Researcher: An arginine on a helix of the target, a YcfA-like protein from Alphaproteobacteria, reaches toward an acidic loop of our antibody Fv.

The target sequence is: MCALRTIRLIDRMRKNPQSDWKIDDVITVCREHGLQCQPPRGGGSHYKVAHDRIREIVTIPYKRPIKPVYIRKLVKLVDAVEGR

The starting Fv is: VH: QVQLQQSDAELVKPGASVKISCKASGYTFSSHQMHWAKQKPEQGLEWIGYIFPLDGDTKYNEKFKGKATLTADKSSSTAYMQLNSLTSEDSAVYFCKRSVIGHWGQGTTLTVSS VL: DIQMTQSPASLSVSVGETVTITCRASENIGNALAWYQQKQGKSPQLLVYAAKKLDDGVPSRFSGSGSGTQYSLKINSLQSEDFGSYYCQHYKGLPLTFGGGTRLEIK

This is the structural model for those sequences.
Amino acid sequence: MCALRTIRLIDRMRKNPQSDWKIDDVITVCREHGLQCQPPRGGGSHYKVAHDRIREIVTIPYKRPIKPVYIRKLVKLVDAVEGR
Amino acid sequence: QVQLQQSDAELVKPGASVKISCKASGYTFSSHQMHWAKQKPEQGLEWIGYIFPLDGDTKYNEKFKGKATLTADKSSSTAYMQLNSLTSEDSAVYFCKRSVIGHWGQGTTLTVSS
Amino acid sequence: DIQMTQSPASLSVSVGETVTITCRASENIGNALAWYQQKQGKSPQLLVYAAKKLDDGVPSRFSGSGSGTQYSLKINSLQSEDFGSYYCQHYKGLPLTFGGGTRLEIK
Repeated sequence: MCALRTIRLIDRMRKNPQSDWKIDDVITVCREHGLQCQPPRGGGSHYKVAHDRIREIVTIPYKRPIKPVYIRKLVKLVDAVEGR
Repeated sequence: QVQLQQSDAELVKPGASVKISCKASGYTFSSHQMHWAKQKPEQGLEWIGYIFPLDGDTKYNEKFKGKATLTADKSSSTAYMQLNSLTSEDSAVYFCKRSVIGHWGQGTTLTVSS
Repeated sequence: DIQMTQSPASLSVSVGETVTITCRASENIGNALAWYQQKQGKSPQLLVYAAKKLDDGVPSRFSGSGSGTQYSLKINSLQSEDFGSYYCQHYKGLPLTFGGGTRLEIK
């Protein structure tokens, strides 16, 4: 019996970045992929998401829904780390 | 200049517990996951789990649930792994490791001997 | 869980030779693969991530290749400082798992 493939949250984001994504989904991606994830400081509205090996830092506002442009940036960061 | 400095080697008796530390410097400790791995003398690396110091989130390899407990102290930039109910099968070198891939601590040798 | 099968388990080679080490994943890992070098008594050091990307400071004689379930690390023109153990690790998801390792010994 073949093992079923598990669909990761990032794969769902890649397929449909225009869905009703929220900041908790971004944080979950950070946990699943071991990304640096820094909450806003001093009343700010943006999370910083990064990886040591990728120079680009993704700054994501936490207001729901997260606009597709930020979801695509997050996907691009994960894809770069994974070599896609 | 990321540095992960682990605590000294331990020699302990079966049934005891041990707490291995991993002190971080050169980066923002709270915003990166700290992972732990076990390496036995006959080769073979096993992932134990991680802690995310920002919010205390932990994930464990099922093999190590009940064996290992991961904690972090943000004020001292130190991650800890406690190993319980030690047996000779727990004798190994234990590493802390920043994030999913990346920098490793120098390792802590644990010897469980009667 | 994704199993990583690494081969060979050991190799005895001379300086100047070309070495290839392979890892097979039990399922597609989408290039989420790292290679580590570990010298005797030391911790592992990252060589390659994303299957093919060299970490900073890694000599160009190292290269990673592969896709899907099959991956390789190649060392061209082996140097004396290259002996030690090599491990692959996937990071497609949790748990993270490692290949069984390859001990590279200089003749």

How do they meet?

Modeller: That arginine is target Arg31. The heavy chain (HC) covers it and the nearby strand, while the light chain (LC) meets target Arg53 and the C-terminal residues. Antibody residues carry HC or LC labels, and numbering is sequential along each chain. All structures and binding changes here are computed, not measured.

Researcher: Each step is compared with the best design so far, the incumbent. HC Asp55Met replaces an aspartate that forms a salt bridge with target Arg31. Does binding improve?

Modeller: No, predicted binding is on a par, so the starting design stays. Methionine only grazes Arg31. The bridge seems dispensable, perhaps because HC Asp57 also pairs with that arginine.

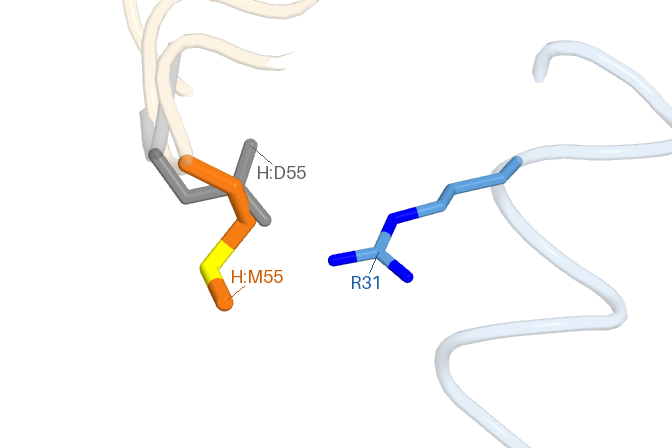
HC Asp55Met beside target Arg31, with the old side chain gray, the new one orange and the target blue. Throughout, dashed lines are the polar contacts of just the one model drawn; a bond that most other predictions lack is treated as absent in the text.

Researcher: In HC Ser99Leu + LC Tyr91Phe, the old serine brushes target Gly34, and the tyrosine rests against target Val81 and hydrogen-bonds to its backbone. How does binding shift, if at all?

Modeller: It shifts sharply downward in the prediction, and neither mutation is kept. No reliable pose emerges. Leucine may crowd the interface, and phenylalanine lacks the bonding hydroxyl, but their effects cannot be separated.

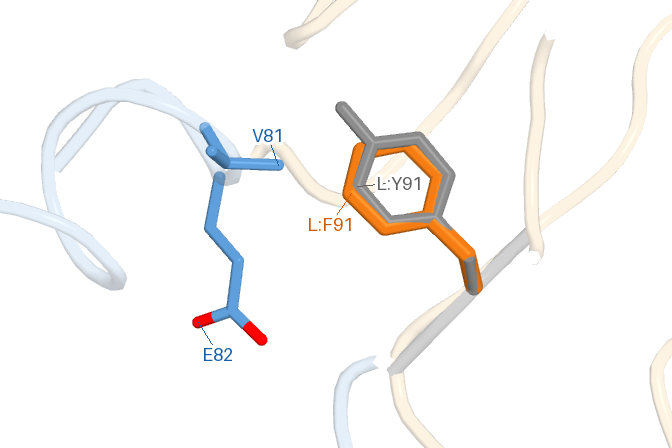
LC Tyr91Phe, laid onto the earlier pose, near target Val81 and Glu82.

Researcher: HC Gly102Phe changes a CDR-H3 glycine that just reaches target Arg53. What is the direction of any change?

Modeller: Steeply downward for predicted binding, so glycine stays. The complex cannot be placed with confidence. The loop may lack room for a ring, or need a backbone shape that glycine adopts easily.

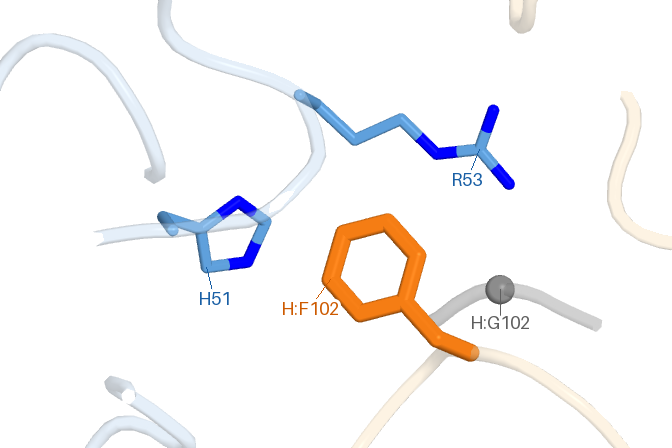
HC Gly102Phe with target His51 and Arg53.

Researcher: Would LC Tyr91Gly, at the tyrosine that lies against and bonds to target Val81, leave the antibody binding any differently?

Modeller: Yes, far more weakly by prediction, and it is dropped. There is no dependable pose, but glycine removes both ring and hydroxyl, which suggests this tyrosine anchors the target's C-terminal helix.

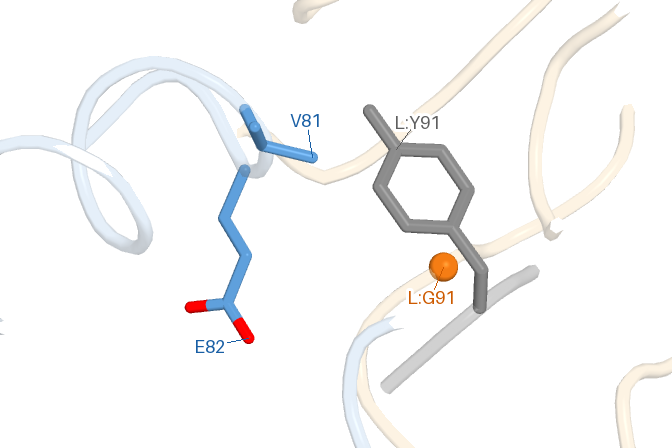
LC Tyr91Gly with target Val81 and Glu82.

Researcher: HC Ile101Leu alters a residue resting on target His51. Does this variant bind more tightly than the incumbent?

Modeller: Yes, it is predicted to bind more tightly and becomes the incumbent. Leucine keeps the His51 contact, adds packing against target Arg53, and hydrogen-bonds to that arginine through its own backbone. The side chains are equal in size, so moving the branch away from the backbone probably improves the fit.

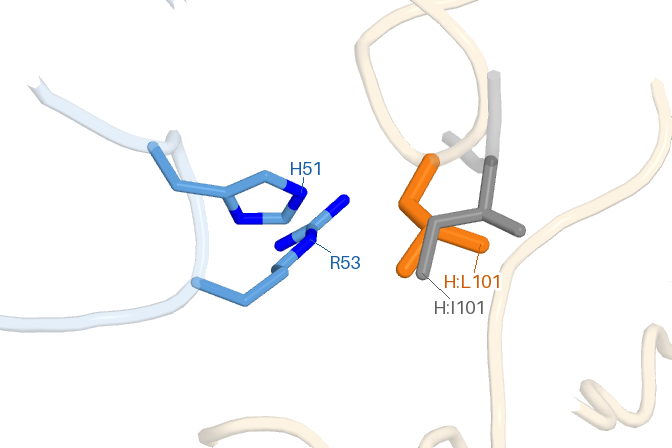
HC Ile101Leu with target His51 and Arg53.

Researcher: Judge HC His32Phe + HC Leu54Phe, where the histidine lies against target Gln36 and the leucine against target Pro39. Does binding drop?

Modeller: No, computed binding climbs, and both mutations join the incumbent. HC Phe32 still meets Gln36, while HC Phe54 spreads across target Ile27, Cys37, Pro39 and Tyr47. Covering that largely nonpolar patch may help, though this step cannot assign the gain to either mutation.

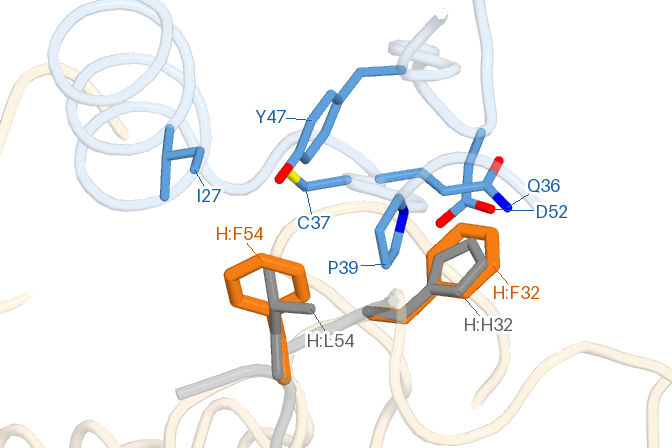
HC His32Phe + HC Leu54Phe among target Ile27, Gln36, Cys37, Pro39 and Tyr47.

Researcher: HC Phe52Thr + LC Asp56Thr replaces a ring lying on target Arg31 and an aspartate paired with target Arg55. Is binding better than the incumbent's?

Modeller: No, predicted binding declines, and the pair is set aside. Neither threonine keeps a stable contact, and HC Phe54 loses target Ile27, Cys37 and Tyr47. New contacts from HC Ser99 to target Gly34 and LC Lys92 to target Arg8 apparently fail to compensate. Either mutation could be responsible.

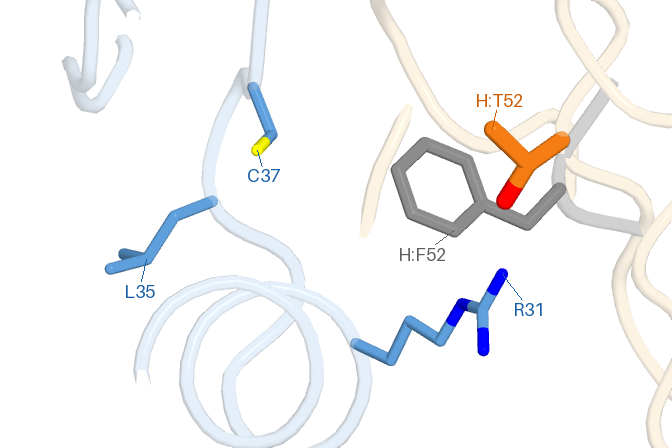
HC Phe52Thr with target Arg31, Leu35 and Cys37.

Researcher: LC Asp56Leu + LC Tyr91Phe changes the same partner of target Arg55, along with the tyrosine bonded to target Val81. How does binding shift, if at all?

Modeller: Modelled binding shifts downward, so the incumbent stands. Leucine has no lasting contact. Phenylalanine sits against target Val81 and Glu82 without the hydrogen bond, while HC Ser99 gains one to target Gly34. The cost plausibly comes from losing the salt bridge, the hydroxyl or both.

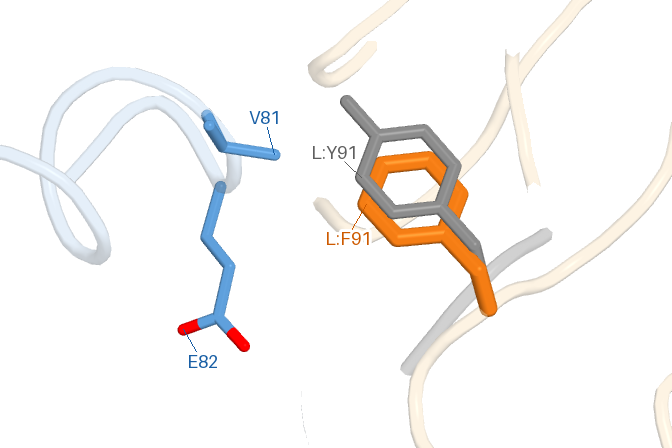
LC Tyr91Phe with target Val81 and Glu82.

Researcher: HC Gln33Tyr replaces a CDR-H1 glutamine that hydrogen-bonds to the backbone of target Arg31. Which way does binding move, if it does?

Modeller: Downward: predicted binding deteriorates greatly, and glutamine stays. No convincing pose is found. A bulky, rigid ring probably cannot reach that backbone the way a slender amide does.

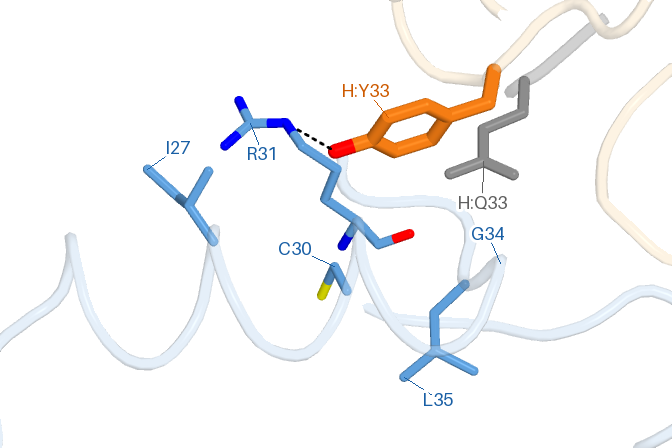
HC Gln33Tyr with target Ile27, Cys30, Arg31, Gly34 and Leu35.

Researcher: Would HC Tyr50Glu, at a tyrosine that only skims target Arg31, make any difference?

Modeller: Yes, binding is expected to be far weaker, and the mutation is discarded. An acid near arginine sounds attractive, but the pose becomes uncertain. The faint original contact does not explain this; the tyrosine may support the neighbouring loops.

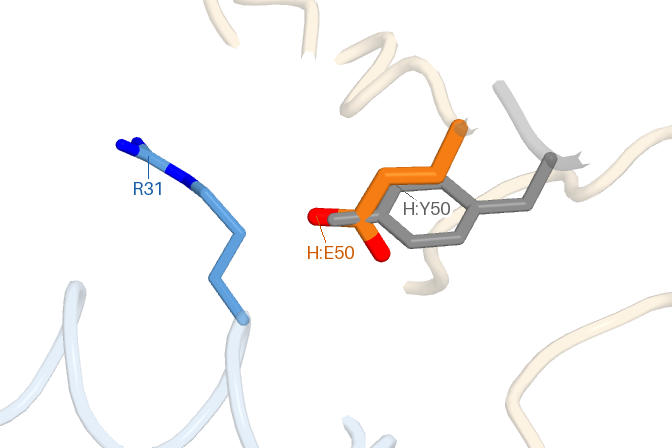
HC Tyr50Glu beside target Arg31.

Researcher: In HC Phe32Lys + HC His103Thr, the phenylalanine leans on target Gln36 and the histidine has no consistent target contact. Does the variant bind more tightly?

Modeller: No, much less tightly in the prediction, so both are rejected. With no trustworthy pose, the cause is open. Lysine may put a charge where a ring fits, or threonine may disturb CDR-H3.

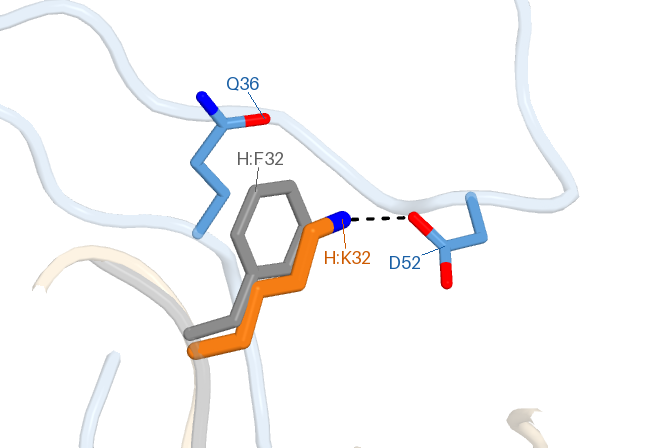
HC Phe32Lys with target Gln36 and Asp52.

Researcher: Judge HC Asp55Tyr + LC Ala50Val. The aspartate pairs with target Arg31, and the alanine lightly touches target Ala80 through Gly83. Does binding drop?

Modeller: Yes, predicted binding drops heavily, and the incumbent remains. The pose shifts: tyrosine meets target Pro40 and Arg41, and valine meets target His33. HC Ser31 loses its hold on target Gln36, Cys37 and Gln38, although CDR-H3 gains contacts with target Asp52 and Arg53. Added bulk at either site may push the antibody off the strand.

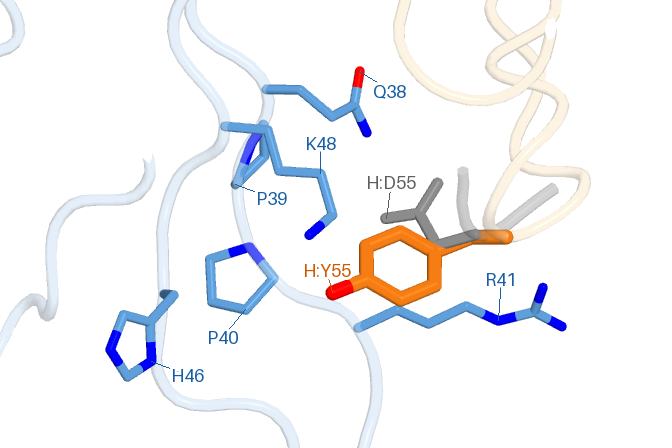
HC Asp55Tyr, with the old binder laid onto the new pose, near target Gln38, Pro39, Pro40 and Arg41.

Researcher: LC Asn31Tyr replaces an asparagine that touches target Gly83 and hydrogen-bonds to its backbone. Does binding improve on the incumbent's?

Modeller: No, computed binding declines, and asparagine stays. Tyrosine still touches Gly83 but loses the bond. That loss seems to outweigh new packing of HC Thr28 on target Gln38 and HC Gln33 on target Gly34.

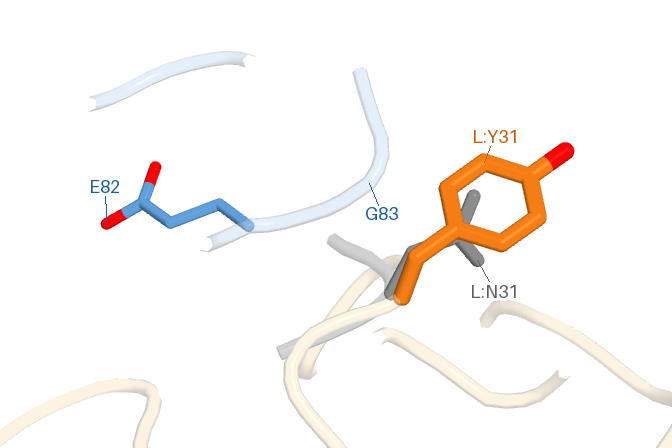
LC Asn31Tyr with target Glu82 and Gly83.

Researcher: HC Phe54Met + HC Asp55Gln changes the ring covering target Ile27, Cys37, Pro39 and Tyr47, and the aspartate bridging to target Arg31. Is there a shift in binding?

Modeller: It shifts downward in the model, and neither is carried forward. Methionine reaches only Cys37 and Pro39, and glutamine offers Arg31 a hydrogen bond in place of the salt bridge. HC Phe52 and HC Asp57 also stop packing against Arg31. Since losing that bridge alone is tolerated, looser packing across the loop is a plausible cause.

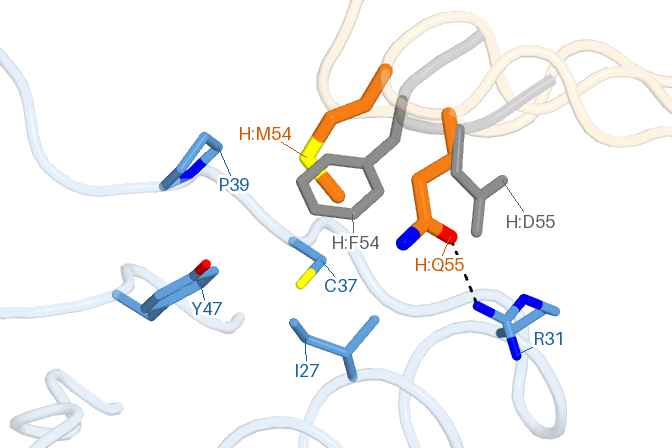
HC Phe54Met + HC Asp55Gln with target Ile27, Arg31, Cys37, Pro39 and Tyr47.

Researcher: For HC Phe52Trp, at the ring lying on target Arg31, what is the direction of any change?

Modeller: Upward: predicted binding improves, making this the incumbent. Tryptophan keeps Arg31 and extends to target Ile27 and Cys37. HC Ser99 gains a hydrogen bond to the backbone of target Gly34, while HC Phe54 loses target Tyr47. The broader ring likely helps by spanning both the arginine and the adjoining nonpolar patch.

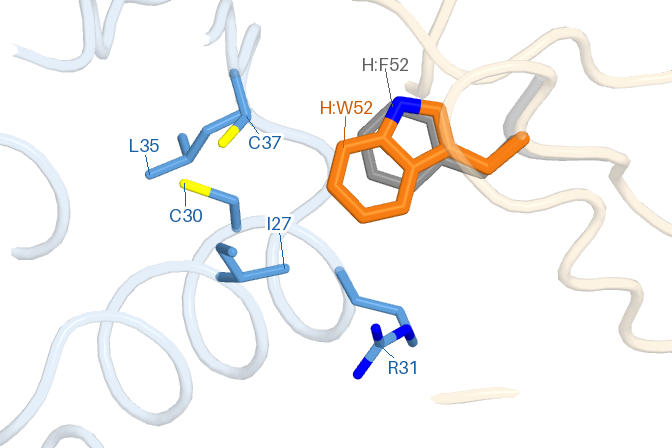
HC Phe52Trp with target Ile27, Cys30, Arg31, Leu35 and Cys37.

Researcher: Would HC Gln33Leu, at the glutamine bonded to the backbone of target Arg31, leave binding any different?

Modeller: Yes, far weaker by prediction, so glutamine is retained. No pose is well supported. Leucine is close to glutamine in size yet fares badly, as tyrosine does, which points to a need for the amide's hydrogen bonding.

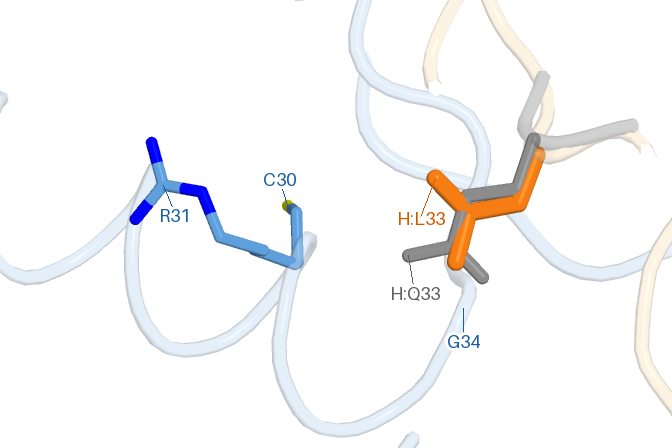
HC Gln33Leu, laid onto the earlier pose, near target Cys30, Arg31 and Gly34.

Researcher: HC Phe54Leu restores the starting residue where the ring now contacts target Ile27 and Pro39. Does it bind more tightly than the incumbent?

Modeller: No, about as tightly in the prediction, so phenylalanine stays. Leucine touches only Pro39. HC Trp52 may make the ring redundant by covering Ile27 and Cys37, or the earlier paired gain may owe more to HC Phe32.

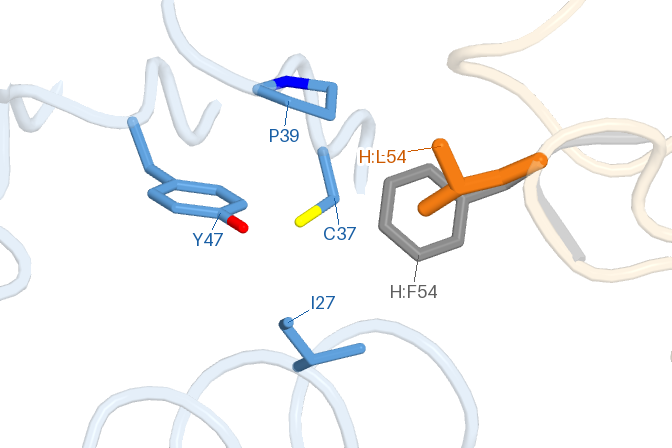
HC Phe54Leu with target Ile27, Cys37, Pro39 and Tyr47.

Researcher: Which design is best overall?

Modeller: The one carrying HC His32Phe + HC Phe52Trp + HC Leu54Phe + HC Ile101Leu, with the light chain unchanged. It is predicted to bind far better than the start, and its interface is modelled with confidence.

Its sequence is: VH: QVQLQQSDAELVKPGASVKISCKASGYTFSSFQMHWAKQKPEQGLEWIGYIWPFDGDTKYNEKFKGKATLTADKSSSTAYMQLNSLTSEDSAVYFCKRSVLGHWGQGTTLTVSS VL: DIQMTQSPASLSVSVGETVTITCRASENIGNALAWYQQKQGKSPQLLVYAAKKLDDGVPSRFSGSGSGTQYSLKINSLQSEDFGSYYCQHYKGLPLTFGGGTRLEIK

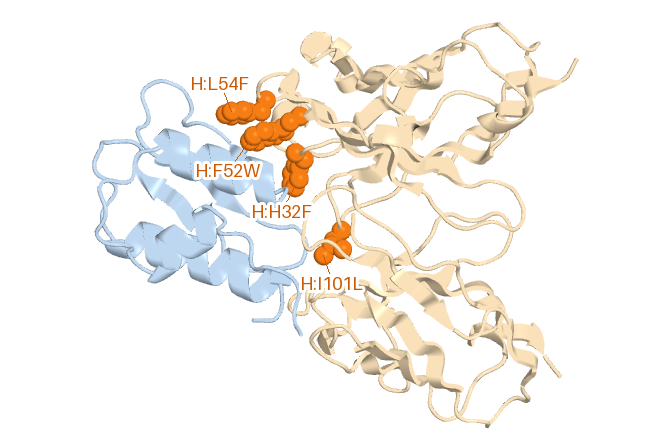
The final complex, with the target pale blue, the binder pale orange and side chains that differ from the start as orange spheres.

Researcher: What does this target want from a binder?

Modeller: The predictions favor fuller nonpolar packing around preserved hydrogen bonds to the target's backbone. For packing, they prefer tryptophan at HC 52, over target Ile27, Arg31 and Cys37, and leucine at HC 101, against target His51 and Arg53. Phenylalanine suits HC 32, and with the tryptophan present, HC 54 accepts phenylalanine or leucine.

For backbone bonds, they favor HC Gln33 at target Arg31, LC Tyr91 at target Val81 and LC Asn31 at target Gly83, with HC Ser31 lying along the strand. The best model also pairs HC Asp57 with target Arg31, HC Arg98 with target Asp52 and LC Asp55 with target Arg53, though no step tests those bridges. The charge at HC 55 appears optional.

The predictions argue against trading those bonding side chains away, putting a large ring at HC Gly102 or placing an acid at HC Tyr50. A residue that scarcely meets the target is not necessarily free to change.